User: What is the target, and where does the binder sit on it?

Expert: It is an anti-sigma factor antagonist from Bacillaceae, or possibly one domain of it. The binder, a nanobody, sits on a mostly helical patch of mixed hydrophobic and polar residues. Structures and effects on binding are all model predictions, and nothing here has been measured.

User: These are the sequences, numbered sequentially rather than by an antibody scheme.

Target: MIKTIQEQDGWVKVQLEGDIYFEEASIIREQLIKYAESGCVYFDFDFSNVTSLDSSGLGVLTAIYKRAAEHNGQVKISNPQGPVKEIFEFTKLDGLFRVEEN

Starting nanobody: QVQLQESGGGLVQPGGSLRLSCSASGSGFIILEAGWYRQALGKQRELVANISILGITKYIDSVKGRFTISRDNAKNMVYLQMNSLKPEDTAVYFCNALALLYGPDIDFGNYWGQGTQVTVSS

Folding the sequences together gives this model.
């Protein structure tokens, strides 16, 4: 679920937590489309507290990525943990998103 | 595009076993989730089993303990081991897969096979 959303230094910074399944993905899409429609093309998702991610969660991240990339923007994924990190590696989406660990 | 092809259906006596296979072919894809559905004559298609990218499985109650879904990601194969088959398992079995497609753009596709007949009769 979304913990916080804020614009900082030209980036939409999104803190996520818990499981990101169909309902969570729908909320994320609804909230972030507003930022995208306002012209935001840089998104930083903090995955530090995300416990699980399914195809719905991947779908929303990919949709935001495609929008940002069309407008020369970027999607960054910070600190994916455990099974979520494995999903990014297996799908090779870590080659598309900028995945960072601190 | 991804193409799904089922195999392994046939005629079997009650108590018997069959192993269904689903081969996914194409280029530039990863199967995210896959499943087996079945449709008996005169009935609606129903989910039988599903498997996630990390191998987490789900089954409908009527097949738990008898059927096992599995996948081989390197070969793009999905399997359904069906044991202790009953006449009520008679149906056309369909493979379903949600795939991530790598092309000029990233996309998602939901694909179905043509189906394979399973008949359980004495």
């Amino acid at each position: 679920m979304i913990k916080t959303i804020q614009e900082q230094d030209g980036w939409v910074k999104v803190q996520l937590e818990g499981d990101i399944y169909f309902e969570e993905a729908s909320i994320i899409r609804e909230q972030l489309i507003k930022y995208a429609e306002s012209g935001c093309v840089y998104f930083d998702f903090d995955f530090s507290n995300v416990t699980s991610l399914d195809s719905s969660g991947l779908g929303v991240l990919t949709a935001i990525y495609k929008r940002a990339a069309e407008h020369n923007g970027q999607v960054k994924i910070s600190n994916p943990q455990g099974p979520v990190k494995e999903i990014f590696e297996f799908t090779k989406l870590d080659g598309l998103f900028r995945v960072e660990e601190n | 595009q991804v193409q799904l092809q089922e195999s392994g259906g046939g005629l079997v006596q009650p108590g018997g076993s069959l192993r269904l296979s689903c081969s996914a072919s194409g280029s530039g894809f990863i199967i995210l989730e896959a499943g087996w559905y079945r449709q008996a004559l005169g009935k609606q298609r129903e989910l039988v089993a599903n498997i996630s990218i990390l191998g987490i499985t789900k089954y409908i109650d009527s097949v738990k303990g008898r059927f096992t879904i599995s996948r081989d990601n390197a070969k793009n194969m999905v399997y359904l081991q069906m044991n202790s088959l009953k006449p009520e398992d008679t149906a056309v079995y369909f493979c379903n897969a949600l795939a991530l497609l790598y092309g000029p753009d990233i996309d998602f596709g939901n694909y179905w096979g043509q189906g394979t007949q399973v008949t359980v009769s004495s």

What touches what?

Expert: The nanobody's Ile30 (CDR1), Ile53 and Leu54 (CDR2) and framework Asn73 cover the target's Pro83, Ile87 and Phe90. Glu33 in CDR1 meets the target's Ser55. In CDR3, Leu100, Tyr102, Ile106 and Phe108 reach target residues including Thr62, Thr91, Leu93 and Leu96. This design is the baseline until a trial beats it.

User: What does Ile53→Val/Tyr102→Leu do to the nanobody?

Expert: Predicted binding is reduced. Val53 still rests against the target's Ile87 and Phe90, but Leu102 has no hydroxyl and loses tyrosine's hydrogen bond to the target's Thr91 backbone. That bond may matter, though either mutation could be responsible.

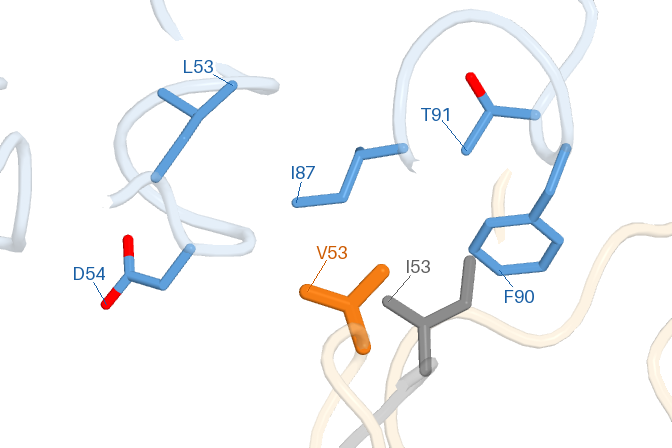
Ile53→Val near the target's Ile87 and Phe90, with the old side chain gray, the new one orange and target residues blue. These views use one predicted model apiece and draw its polar contacts as dashes; some don't hold up in repeat predictions, and the text doesn't count them.

User: And Glu33→Thr?

Expert: Computed binding drops sharply, and the model cannot place the nanobody reliably. Glu33 hydrogen-bonds to the target's Ser55, despite lying near the like-charged Asp54. Threonine may be too short to keep that bond.

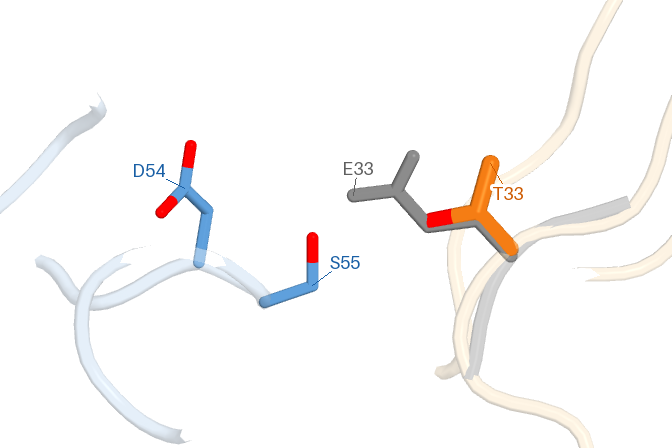
Glu33→Thr laid onto the earlier pose, by the target's Asp54 and Ser55.

User: How does Ile53→Asn fare?

Expert: It is a far poorer predicted binder, with no dependable pose. Ile53 lies against the target's Ile87 and Phe90, hydrophobic side chains that probably make poor partners for a polar amide.

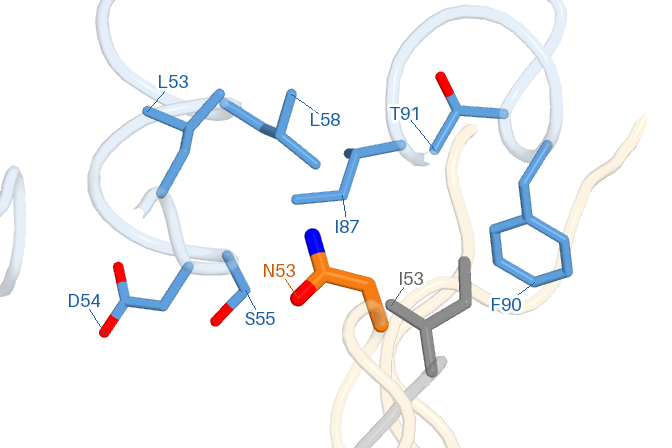
Ile53→Asn near the target's Ile87, Phe90 and Thr91.

User: What about Ile53→Val/Leu100→Val?

Expert: It scores far below the baseline, and its placement is uncertain. Both side chains shrink, at positions touching the target's Ile87 and Phe90, and Thr91 and Leu93, respectively. Lost packing is plausible, but this trial cannot separate the mutations.

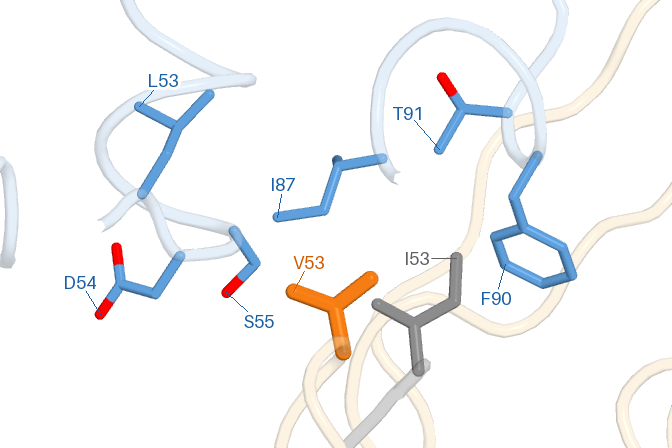
Ile53→Val beside the target's Asp54, Ile87 and Phe90.

User: What happens with Ile56→Ser, in CDR2?

Expert: Predicted binding is improved, making this the new baseline. Neither residue touches the target consistently, although the nanobody's Ile30 now reaches the target's Thr91. Any benefit is probably indirect, perhaps through the shape of the loop.

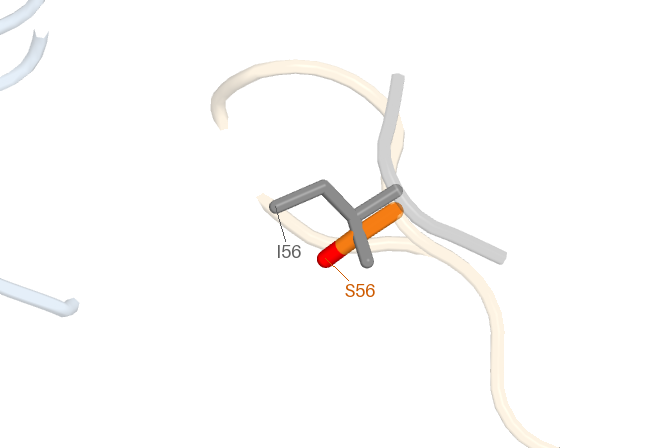
Ile56→Ser, with no target residue near enough to draw.

User: And Phe108→Gln?

Expert: This is expected to enhance affinity, and it joins Ser56 in the baseline. Phenylalanine lies across the target's Leu58, Gly59 and Thr62, whereas glutamine hydrogen-bonds to the target's Ser55 backbone. A well-placed polar bond appears to serve better here than the ring's packing.

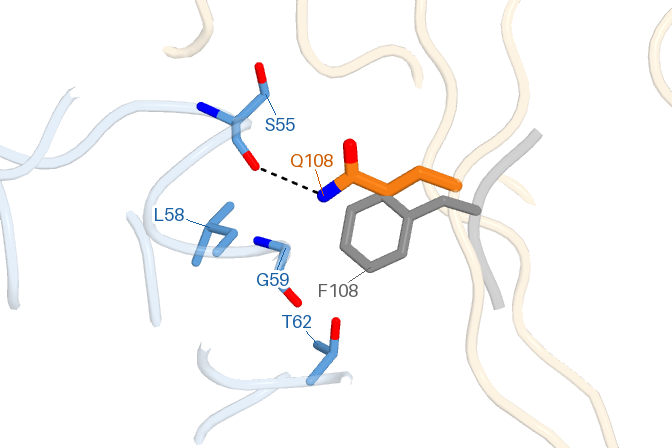
Phe108→Gln with the target's Ser55, Leu58, Gly59 and Thr62.

User: What does Leu32→Gln do, in CDR1?

Expert: Computed binding goes down steeply, and no convincing pose emerges. In the baseline, Leu32 sits against the target's Ser55. Its nonpolar side chain may fill space there or support the loop in a way glutamine cannot.

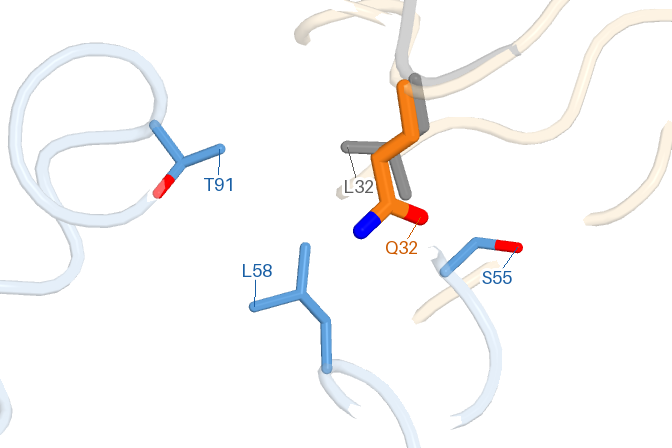
Leu32→Gln near the target's Ser55, Leu58 and Thr91.

User: How about Glu33→Asn?

Expert: It is a poorer predicted binder. Asparagine keeps the hydrogen bond to the target's Ser55 and removes the like charge near Asp54, so the contacts don't explain the decline. Keeping the bond may be why it suffers less than threonine.

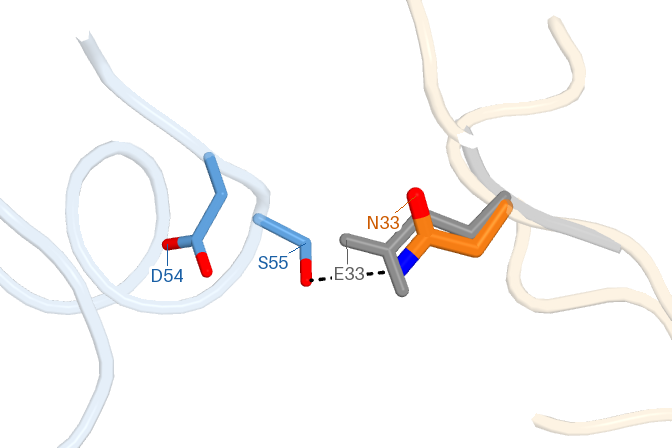
Glu33→Asn next to the target's Asp54 and Ser55.

User: And Leu100→Val alone?

Expert: Predicted binding is greatly reduced, with no trustworthy pose. Shorter valine probably cannot match leucine's reach toward the target's Thr91 and Leu93. This mutation could therefore account for the earlier Ile53→Val/Leu100→Val result by itself.

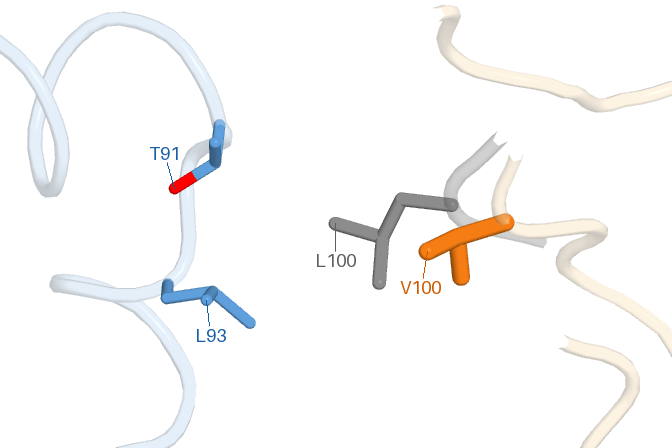
Leu100→Val laid onto the earlier pose, by the target's Thr91 and Leu93.

User: What comes of Ile106→Trp?

Expert: It scores far below the baseline. Ile106 touches the target's Thr62, Lys66 and Leu96, and its backbone hydrogen-bonds to Lys66. With tryptophan the pose shifts, putting this residue against the target's Arg29, Ile33, Ile64 and Arg67, while the nanobody's Ile30 and Ile53 leave Phe90. The large ring probably does not fit the original spot.

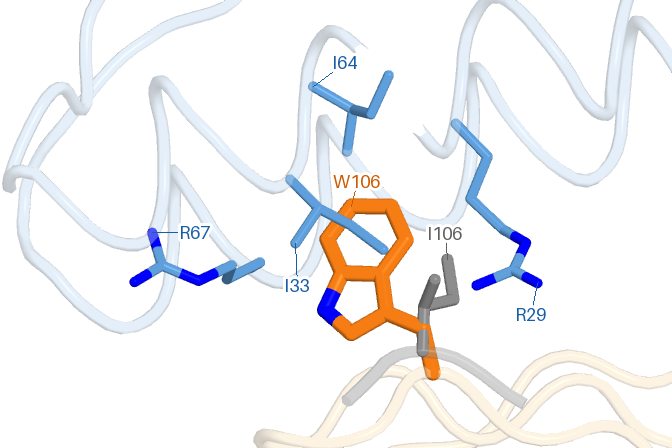
Ile106→Trp, with the old binder laid onto the new pose, near the target's Arg29, Ile33, Ile64 and Arg67.

User: And Ile106→Phe?

Expert: That is expected to reduce affinity greatly. The ring contacts the target's Thr62, Tyr65, Leu93 and Leu96, but the backbone bond to Lys66 goes, as does the contact between the nanobody's Leu100 and the target's Thr91. Together with tryptophan, it suggests that aromatic bulk suits this position badly.

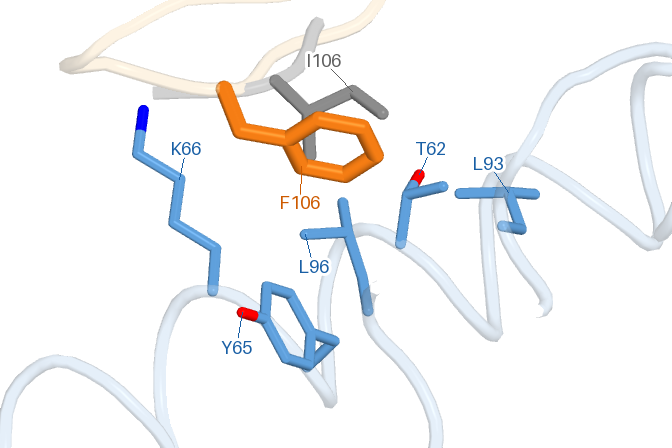
Ile106→Phe among the target's Thr62, Tyr65, Lys66, Leu93 and Leu96.

User: What does Ile53→Asn do on the present baseline?

Expert: Computed binding again falls a long way, leaving the pose unresolved. Ile53 here touches the target's Asp54 as well as Ile87 and Phe90. The repeat supports the idea that this position needs a hydrophobic side chain.

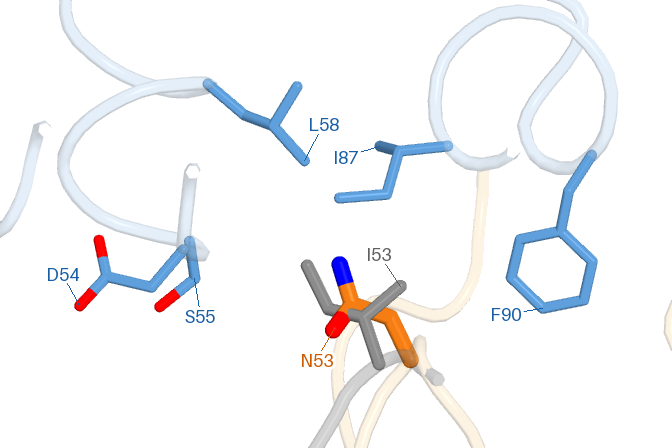
Ile53→Asn near the target's Asp54, Ile87 and Phe90.

User: How does Ile30→Phe/Ile53→Val compare?

Expert: It scores below the baseline. Phe30 keeps isoleucine's contacts with the target's Phe90 and Thr91, but Val53 holds only Ile87, losing Asp54 and Phe90. The nanobody's Leu54 moves onto Phe90 as Asn73 leaves it. Looser packing may be the cost, though neither mutation is isolated.

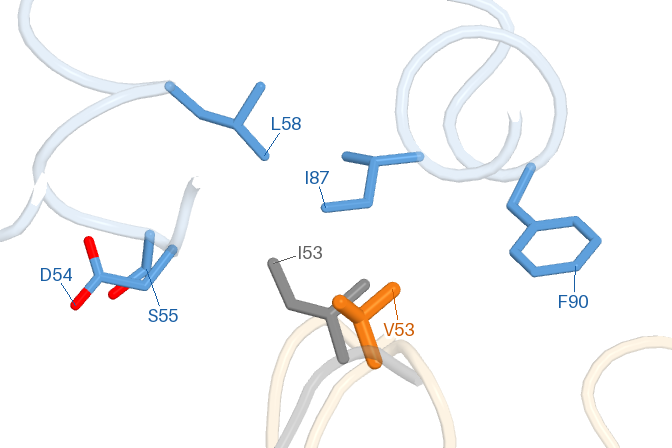
Ile53→Val with the target's Asp54, Ile87 and Phe90.

User: What about Ile31→Glu, in CDR1?

Expert: Predicted binding is reduced. Both residues only graze the target's Phe90, so the contacts offer no clear reason.

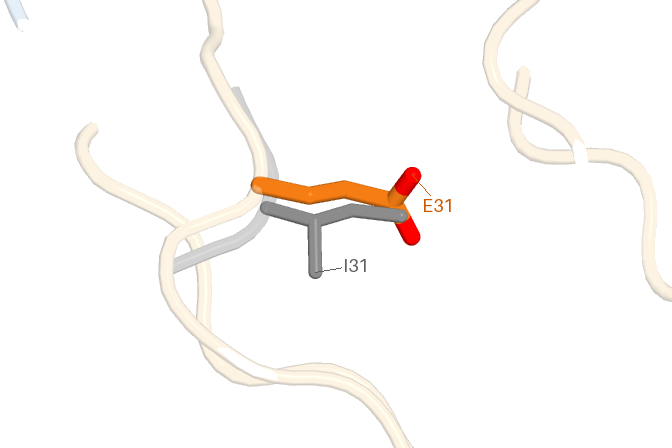
Ile31→Glu, with no target residue within drawing range.

User: And Leu100→Ile/Ile106→Leu?

Expert: The result is a much poorer predicted binder. Ile100 keeps the target's Leu93 but loses Thr91, while Leu106 retains the old contacts and adds the target's Tyr65. Isoleucine branches near the backbone, as valine does, so position 100 is the likelier cause, though the two changes come together.

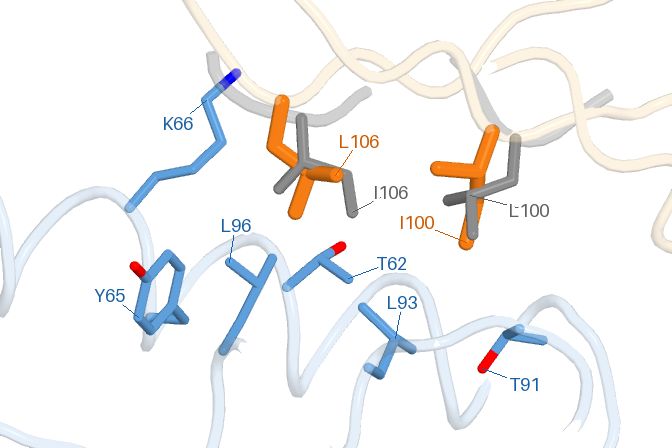
Leu100→Ile/Ile106→Leu by the target's Thr62, Tyr65, Lys66, Thr91, Leu93 and Leu96.

User: What does Tyr102→Asp do?

Expert: Computed binding goes down heavily, and the model settles on no reliable arrangement. Short, charged aspartate probably cannot reproduce tyrosine's hydrogen bond to the target's Thr91 backbone, which leucine also lacks.

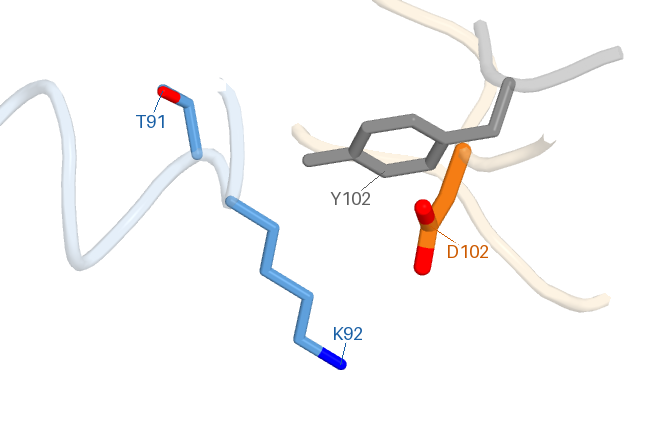
Tyr102→Asp beside the target's Thr91 and Lys92.

User: And Ile30→Val/Ile106→Leu?

Expert: Predicted binding is improved, and both mutations enter the baseline. Val30 keeps the target's Phe90 but gives up Thr91. Leu106 meets the target's Thr62, Tyr65 and Leu96 and releases Lys66, which now forms a salt bridge with the nanobody's Asp105. That charge pair may help, but neither mutation can take sole credit. The nanobody's Leu100 also loses Thr91, so that contact and the backbone bond to Lys66 both seem dispensable.

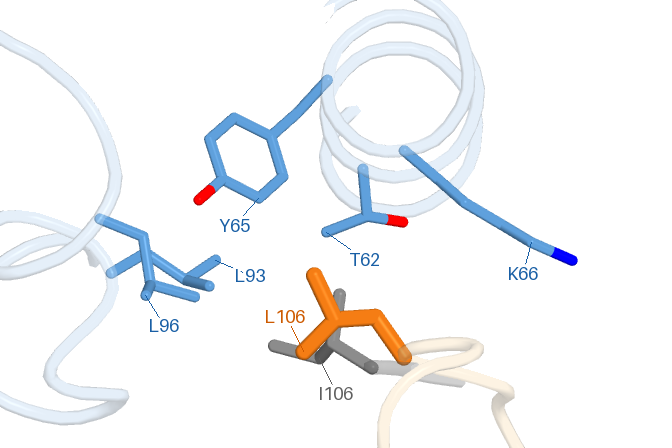
Ile106→Leu among the target's Thr62, Tyr65, Lys66, Leu93 and Leu96.

User: Which design is best overall?

Expert: This one, carrying Ile30→Val/Ile56→Ser/Ile106→Leu/Phe108→Gln. It is a far better predicted binder than the start, and its interface is modelled with confidence.

Final nanobody: QVQLQESGGGLVQPGGSLRLSCSASGSGFVILEAGWYRQALGKQRELVANISILGSTKYIDSVKGRFTISRDNAKNMVYLQMNSLKPEDTAVYFCNALALLYGPDLDQGNYWGQGTQVTVSS

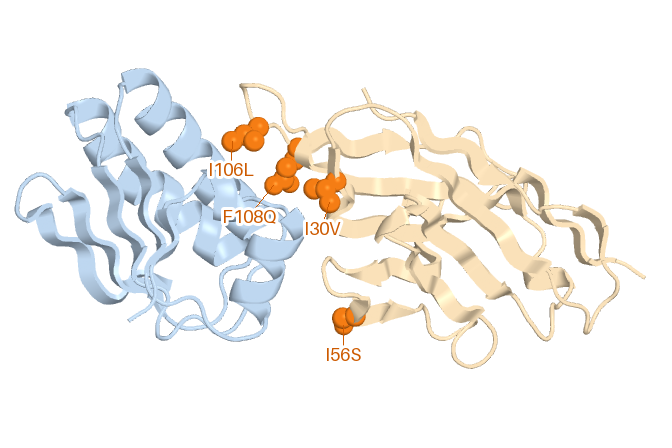
The final complex, with the target pale blue, the nanobody pale orange and side chains that differ from the start as orange spheres.

User: So what does this target want from a binder?

Expert: The predictions favor aliphatic side chains on its hydrophobic patches. The nanobody's Val30, Ile53 and Leu54 cover the surface around the target's Ile87 and Phe90, Leu100 meets Leu93, and Leu106 lies against Thr62, Tyr65 and Leu96.

They also favor specific polar links from the nanobody: Glu33 to the target's Ser55, Gln108 to that residue's backbone, Tyr102 to the Thr91 backbone, and possibly Asp105 to Lys66. Away from steady contact, serine is preferred to isoleucine at nanobody position 56.

The changes to avoid in the nanobody, by these predictions, are aromatic rings at 106, glutamine at 32, asparagine at 53, glutamate at 31, valine and probably isoleucine at 100, and shorter replacements for Glu33 or Tyr102.